# Side-chain swaps in a nanobody against a BolA/IbaG family protein

The target was a BolA/IbaG family iron-sulfur metabolism protein.

Target sequence: MKVTPDNVKGYIQQGLECEYIEVDGDGRHFDAVIVSKAFEGKGLLQQQRLVFQVLGDRMEIIHALSMQTFTPEQWAKRA

Starting nanobody, numbered sequentially along the chain: QVQLVESGGGLVQAGGSLRLSCAASGFTDSIQAMGWYRQAPGKEREFVAAILTFGGSTYYADSVKGRFTISRDNAKNTVYLQMNSLKPEDTAVYYCAVYVLDKRSGLLSTSYWGQGTQVTVSS

Predicted structure:
Amino acid sequence: MKVTPDNVKGYIQQGLECEYIEVDGDGRHFDAVIVSKAFEGKGLLQQQRLVFQVLGDRMEIIHALSMQTFTPEQWAKRA
Amino acid sequence: QVQLVESGGGLVQAGGSLRLSCAASGFTDSIQAMGWYRQAPGKEREFVAAILTFGGSTYYADSVKGRFTISRDNAKNTVYLQMNSLKPEDTAVYYCAVYVLDKRSGLLSTSYWGQGTQVTVSS
Repeated sequence: MKVTPDNVKGYIQQGLECEYIEVDGDGRHFDAVIVSKAFEGKGLLQQQRLVFQVLGDRMEIIHALSMQTFTPEQWAKRA
Repeated sequence: QVQLVESGGGLVQAGGSLRLSCAASGFTDSIQAMGWYRQAPGKEREFVAAILTFGGSTYYADSVKGRFTISRDNAKNTVYLQMNSLKPEDTAVYYCAVYVLDKRSGLLSTSYWGQGTQVTVSS
């Protein structure tokens, strides 16, 4: 099965409520920007662990995922 | 071509009010947030307020909570800052900022800044 950016986005959204999410990639290496209230109170490593927990075994078919994770407040203040 | 046009600055007595506007035009990329920052002489630029494009959530620096209100007209890509109960400490150049995400270039992000508008609050 060939994995698309839209598939990865869907997999994440199935287990994580996202205020904003964008995924790009070429089928083997993917980049994601993920904004979620679920990240509040968590450091960057904890936020990324949450996303990997949501993806679970699907990481086997995604191969490589680079991610930027933000709370909504962190996202609003990036200017 | 990208433009941010600020207006509404001026001189006001303490306790007074001002309303800043910033019109954003020429953006073809996804605007993620719009906001206001300020810089007083001899100080670093500091966050004042921001509003997210999606959902409309707002965030404020502690020093302005309850006095300042940010709002956005999505149809016009215009952000407003209503400043009430102004204090001499609010004196600064106020900058409009826009954060965009370029979906075409691997999610590269860029911030754009206005020229600034002077707000002076006399005691």

All structures and binding outcomes here are computed predictions, with no affinity measurements behind them.

## Round 1: Y59->R

With Y59->R in CDR2, the nanobody was predicted to bind much more weakly. The tyrosine had rested against P72, E73 and A76 of a target helix, whereas the arginine variant could not be placed reliably. Although arginine might pair with E73, a flexible, charged chain was probably a poor substitute for a flat ring over proline and alanine.

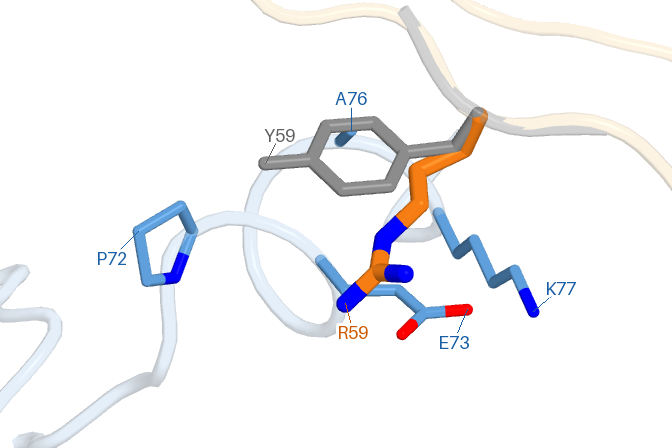
Y59->R laid onto the earlier pose near target P72, E73, A76 and K77, with the old side chain gray, the new one orange and target residues blue. In every panel, a dashed line is a polar contact in that particular model; some don't hold up in repeat predictions, and the text doesn't count them.

## Round 2: G55->N

G55->N, also in CDR2, was predicted to bind more tightly and became the best design so far. Neither glycine nor asparagine made a lasting contact with the target, so the contacts did not explain the gain. An effect on loop shape was one possibility.

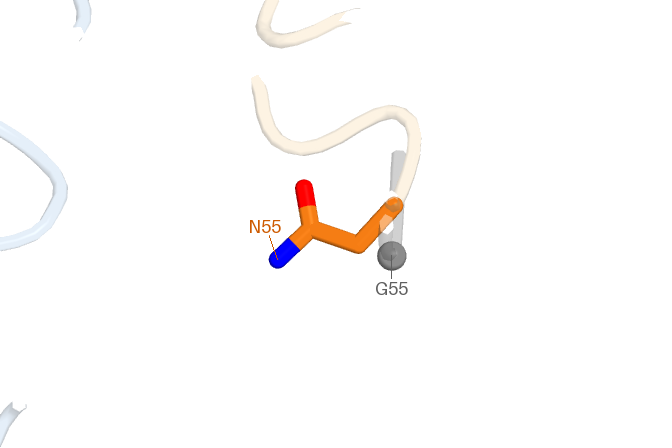
G55->N, with no target residue close enough to be drawn.

## Round 3: Y99->E

Predicted binding became much weaker with Y99->E in CDR3. The tyrosine had lain against target R78, and glutamate offered a complementary charge, yet no dependable model of the complex emerged. Covering a carboxylate at the interface may have cost more in lost hydration than any charge pairing could repay.

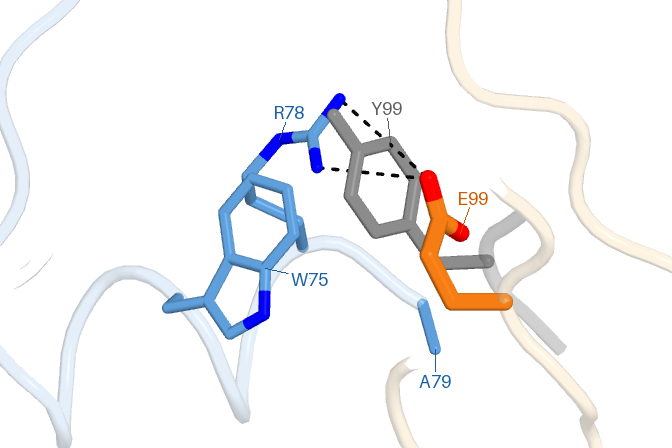
Y99->E beside target W75, R78 and A79.

## Round 4: F54->W

The CDR2 swap F54->W was predicted to bind far more weakly. Phenylalanine had nestled against target E19 and Y20, on a strand, and W75, on the helix. With tryptophan, the binding arrangement became uncertain. Its larger double ring may not have fitted there, even though the position remained aromatic.

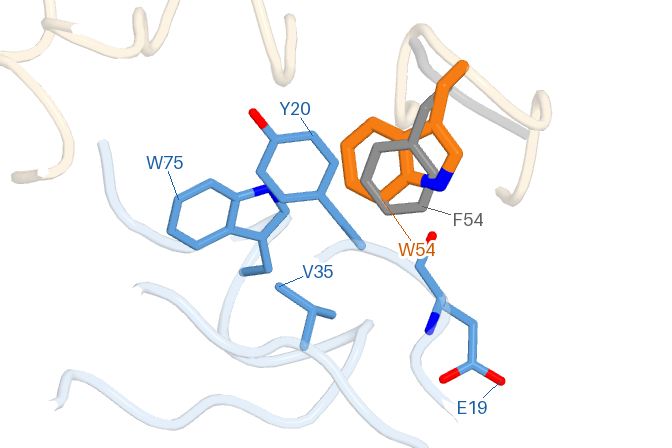
F54->W laid onto the earlier pose, with target E19, Y20, V35 and W75.

## Round 5: Y99->G

Y99->G was predicted to bind about as tightly as the best design so far and was not kept. Glycine retained only a glancing contact with target R78, but the backbone of binder V100 gained a hydrogen bond to that arginine. The new bond may have compensated, or the ring may have contributed little overall. The contrast with glutamate suggested that an unsuitable side chain here cost more than having none.

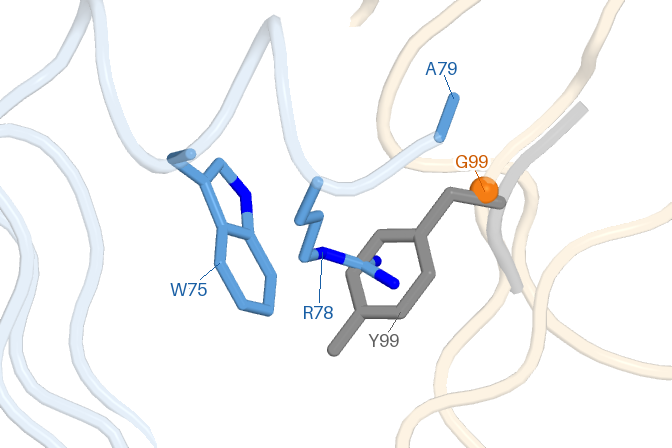
Y99->G with target W75, R78 and A79.

## Round 6: L52->N

A design carrying L52->N in CDR2 was predicted to bind much more weakly. Leucine had sat against P72, W75 and A76, a largely nonpolar face of the target helix, and the variant had no well-defined binding position. Asparagine is similar in size, but its amide needs hydrogen-bond partners that this patch probably could not supply.

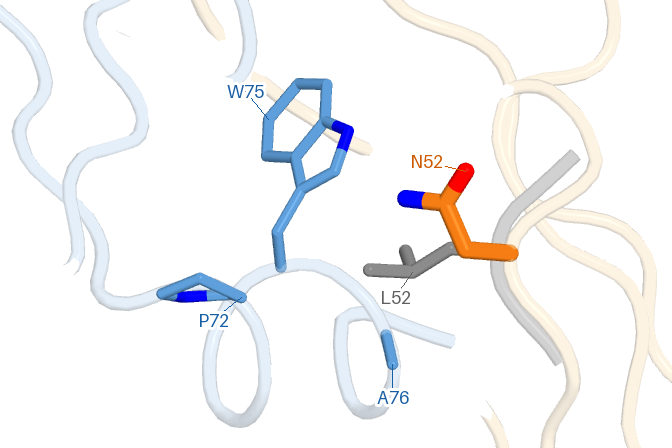
L52->N laid onto the earlier pose, facing target P72, W75 and A76.

## Round 7: F54->K

F54->K also gave much weaker predicted binding. Lysine might have reached target E19, but it removed the ring that had met Y20 and W75, and the complex could not be modelled with confidence. Together with the tryptophan result, this suggested a preference for a compact aromatic ring.

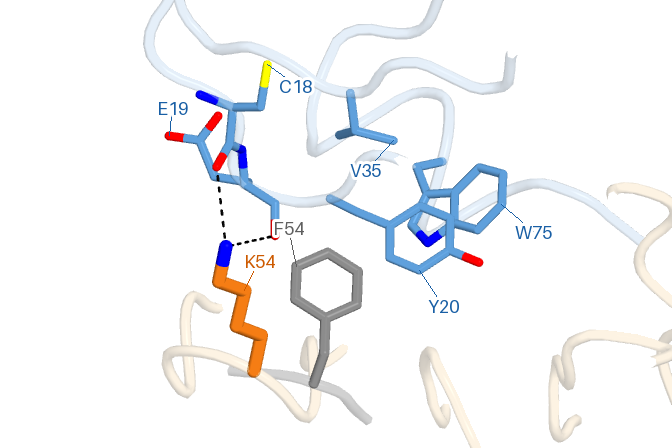
F54->K among target C18, E19, Y20, V35 and W75.

## Round 8: G106->P

With G106->P in CDR3, the design was predicted to bind more weakly. Glycine had only brushed target D24 and D31, while proline pressed against E22. Binder K103 lost both its packing and its salt bridge with E22, and binder Q32 lost its hydrogen bond to target Y20. Proline restricts the backbone, so it probably reshaped the loop, gaining a contact at the expense of more useful ones.

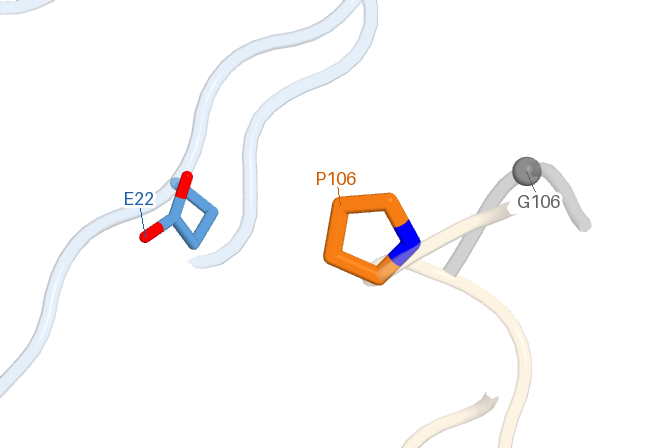
G106->P beside target E22, with the old binder laid onto the new pose.

## Round 9: S111->T

Tighter binding was predicted for S111->T in CDR3, which joined N55 in the best design so far. Serine had grazed target R78 and A79, whereas threonine settled against A79, the last residue of the chain. Its extra methyl group plausibly improved the fit to this small, nonpolar side chain.

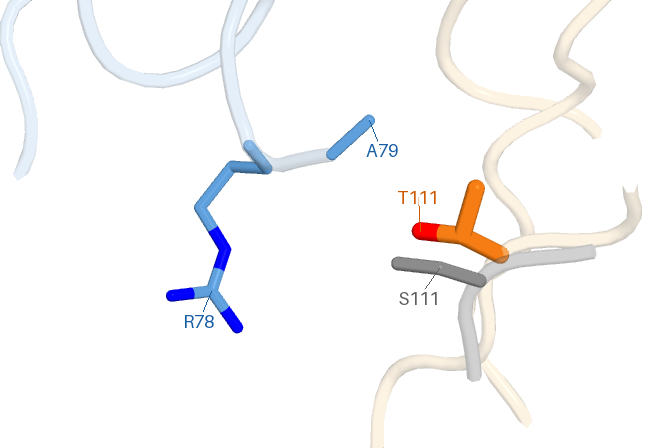
S111->T next to target R78 and A79.

## Round 10: L101->F

The CDR3 swap L101->F was predicted to make the nanobody bind far more weakly. Leucine had fitted against target Y20, E22 and W75, but the phenylalanine variant yielded no trustworthy placement. Both side chains are hydrophobic, which pointed to size or shape: a rigid ring may have crowded a space suited to a branched chain.

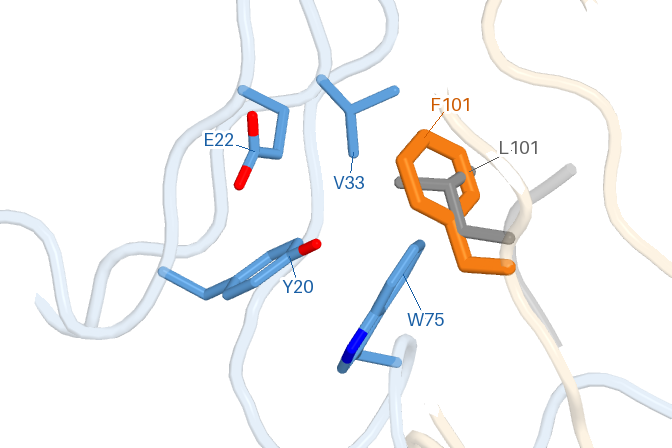
L101->F with target Y20, E22, V33 and W75.

## Round 11: K103->R

The K103->R variant, changed in CDR3, was predicted to bind more weakly. Like lysine, arginine lay against target E22 and formed a salt bridge with it. Binder Y37, in the framework, even gained a hydrogen bond to the backbone of target K77. These contacts left the decline unexplained.

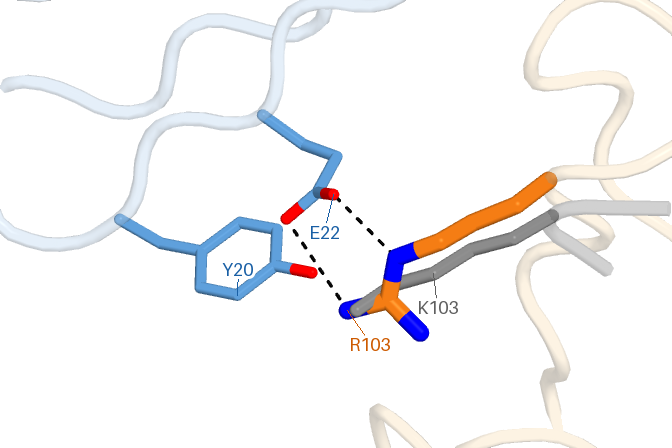
K103->R near target Y20 and E22.

## Round 12: S109->Y

S109->Y in CDR3 likewise led to weaker predicted binding. Serine had hydrogen-bonded to target R78, and tyrosine exchanged that bond for packing against V33 and W75. The bond from binder Y37 to the target K77 backbone appeared again. A small, well-placed hydroxyl seemed to be worth more here than added aromatic surface.

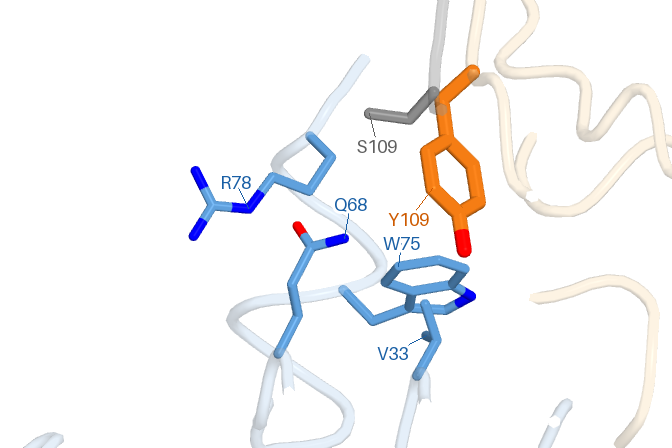
S109->Y with target V33, Q68, W75 and R78.

## Round 13: L107->V

After L107->V in CDR3, the design was predicted to bind much more weakly. Leucine had spread across the target's strands, touching E22, V23, D24, D31, A32 and V33. The valine variant had no convincing docked arrangement. Valine is shorter and branches closer to the backbone, so it probably could not reach across the same surface.

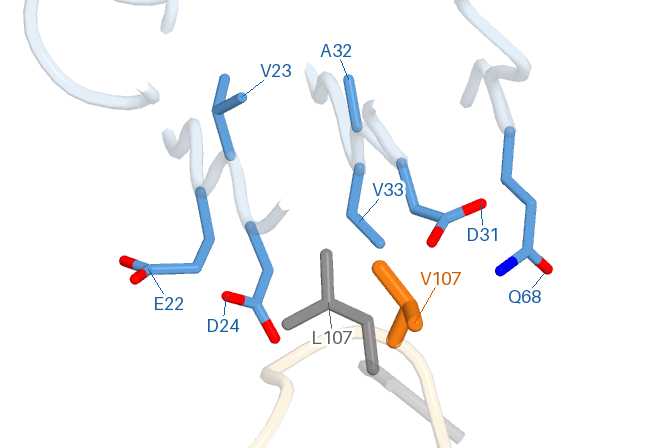
L107->V over target E22, V23, D24, D31, A32, V33 and Q68.

## Round 14: L101->N

Much weaker binding was predicted for L101->N. With leucine gone from its place against target Y20, E22 and W75, the model of the complex became unreliable. Asparagine roughly preserved the size but was polar, whereas phenylalanine had been nonpolar but larger. The position therefore appeared to need both leucine's shape and its hydrophobicity.

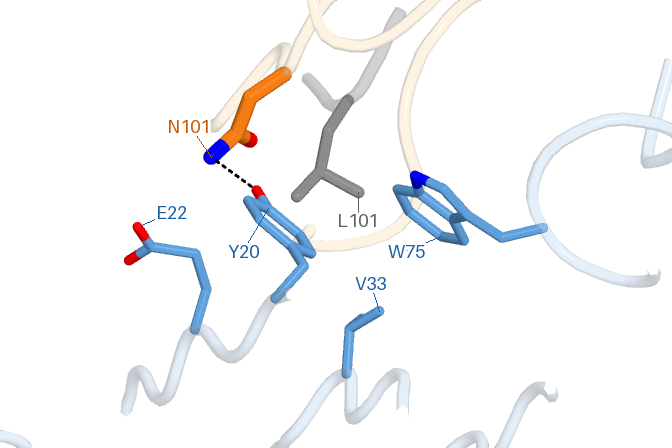
L101->N facing target Y20, E22, V33 and W75.

## Round 15: Y59->F

Y59->F left predicted binding essentially unchanged, and tyrosine was retained. Phenylalanine covered the same target residues, P72, E73 and A76. Since the swap removed only the hydroxyl, that group seemed dispensable.

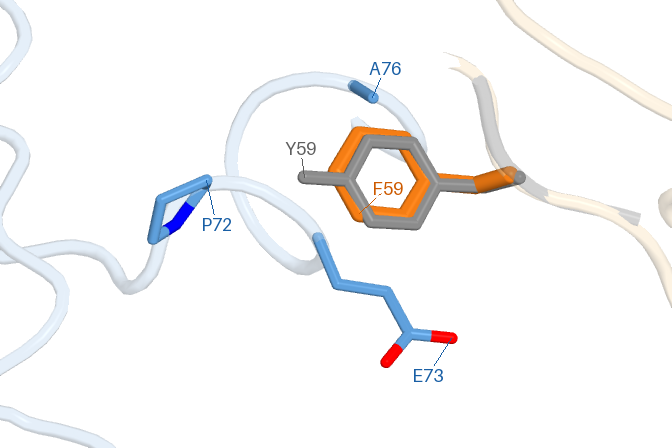
Y59->F against target P72, E73 and A76.

## Round 16: Y59->L

The Y59->L variant was predicted to bind far more weakly. Where tyrosine had lain over target P72, E73 and A76, leucine left the nanobody's placement in doubt. Phenylalanine had been tolerated while arginine and leucine were not, so the likely requirement was a flat aromatic face, beyond hydrophobicity alone.

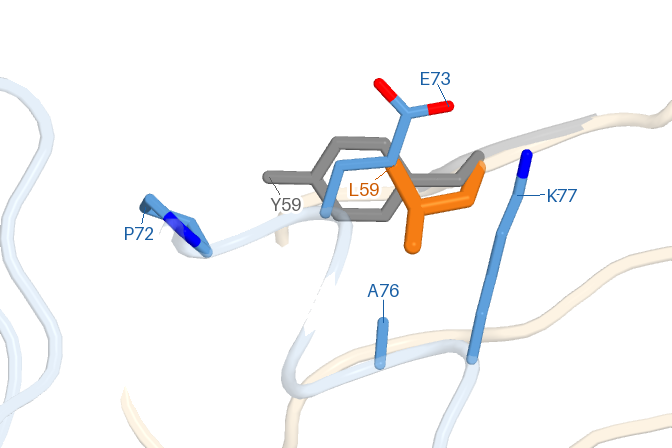
Y59->L laid onto the earlier pose, with target P72, E73, A76 and K77.

## Round 17: L107->R

With L107->R, predicted binding was again much weaker. Leucine's contacts had included the acidic target residues E22, D24 and D31, yet arginine produced no credible complex. Leucine had also touched V23, A32 and V33, and the results for valine and arginine together suggested that a close nonpolar fit mattered more than the surrounding charge.

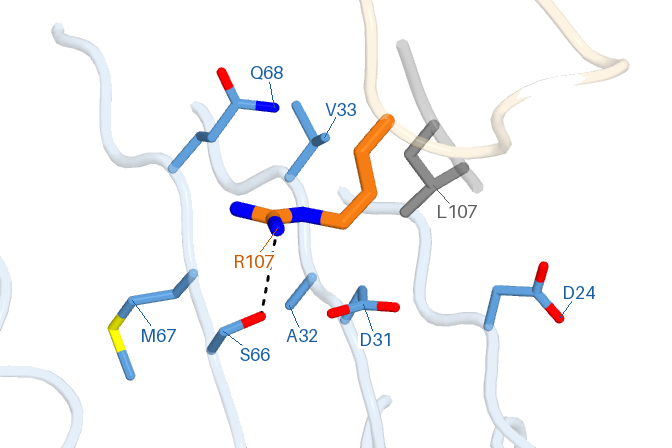
L107->R near target D24, D31, A32, V33, S66, M67 and Q68.

## Round 18: Y99->L

Y99->L was predicted to bind much more tightly and became the best design so far. In the preceding best design, tyrosine had contacted target W75 and R78 and hydrogen-bonded to R78. Leucine gave up the bond but stayed against both residues. Binder S109 gained contact with W75, and binder Y37 formed the hydrogen bond to the target K77 backbone, although that bond had also appeared in variants predicted to bind more weakly.

A medium-sized nonpolar side chain may have let the surfaces settle together better than tyrosine allowed. This reading also fitted glycine, which removed the bulk but offered little packing, and glutamate, which put a charge in the same space.

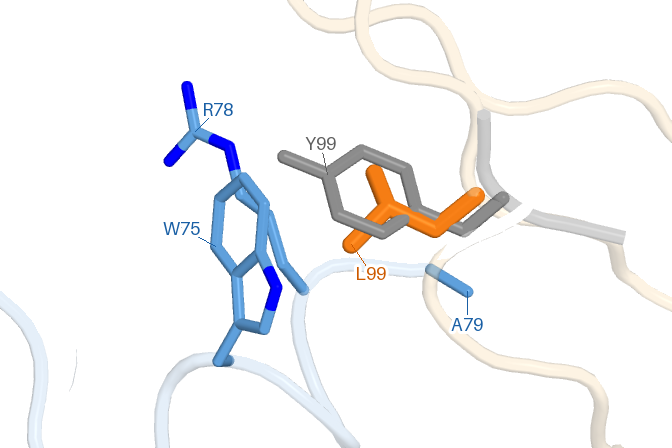
Y99->L against target W75, R78 and A79.

## The resulting design

The best design overall carried G55->N/Y99->L/S111->T. It was predicted to bind much more tightly than the starting nanobody, and its interface was modelled with confidence.

Final sequence: QVQLVESGGGLVQAGGSLRLSCAASGFTDSIQAMGWYRQAPGKEREFVAAILTFNGSTYYADSVKGRFTISRDNAKNTVYLQMNSLKPEDTAVYYCAVLVLDKRSGLLSTTYWGQGTQVTVSS

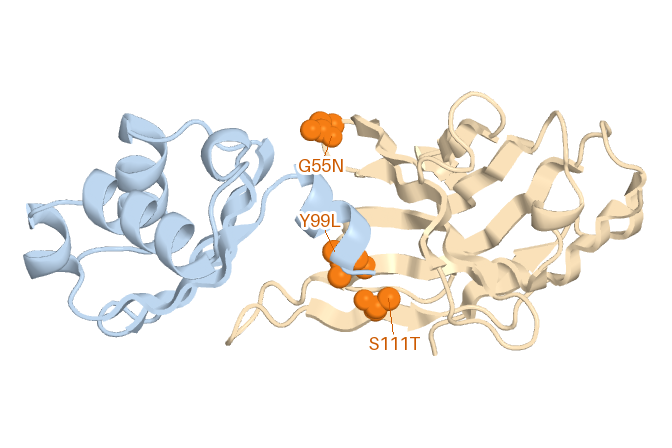
The whole final complex, with the target pale blue, the binder pale orange and side chains that differ from the start shown as orange spheres.

## What the target wanted from a binder

The predictions favored closely fitted nonpolar side chains around the target helix containing W75 and across the neighboring strands. At the helix, this meant binder L52 against P72, W75 and A76, tyrosine or phenylalanine at binder position 59, and binder L99 against W75 and R78. On the strands, it meant binder F54 reaching from E19 and Y20 to W75, binder L101 against Y20 and E22, and binder L107 across E22 to D24 and D31 to V33.

Around this core, the models preferred the binder's K103 for the salt bridge to target E22, S109 for the hydrogen bond to R78, and T111 against A79. Binder G106 fared better than proline, and N55 helped without a clear structural reason. Binder Q32, Y37, F47, A50 and W113 also contacted the target but were never varied.

The predictions argued against putting charged or amide side chains into the nonpolar core, even beside an opposite charge on the target. They also disfavored larger rings at binder positions 54 and 101, a shorter chain at 107, and loss of the ring at 59.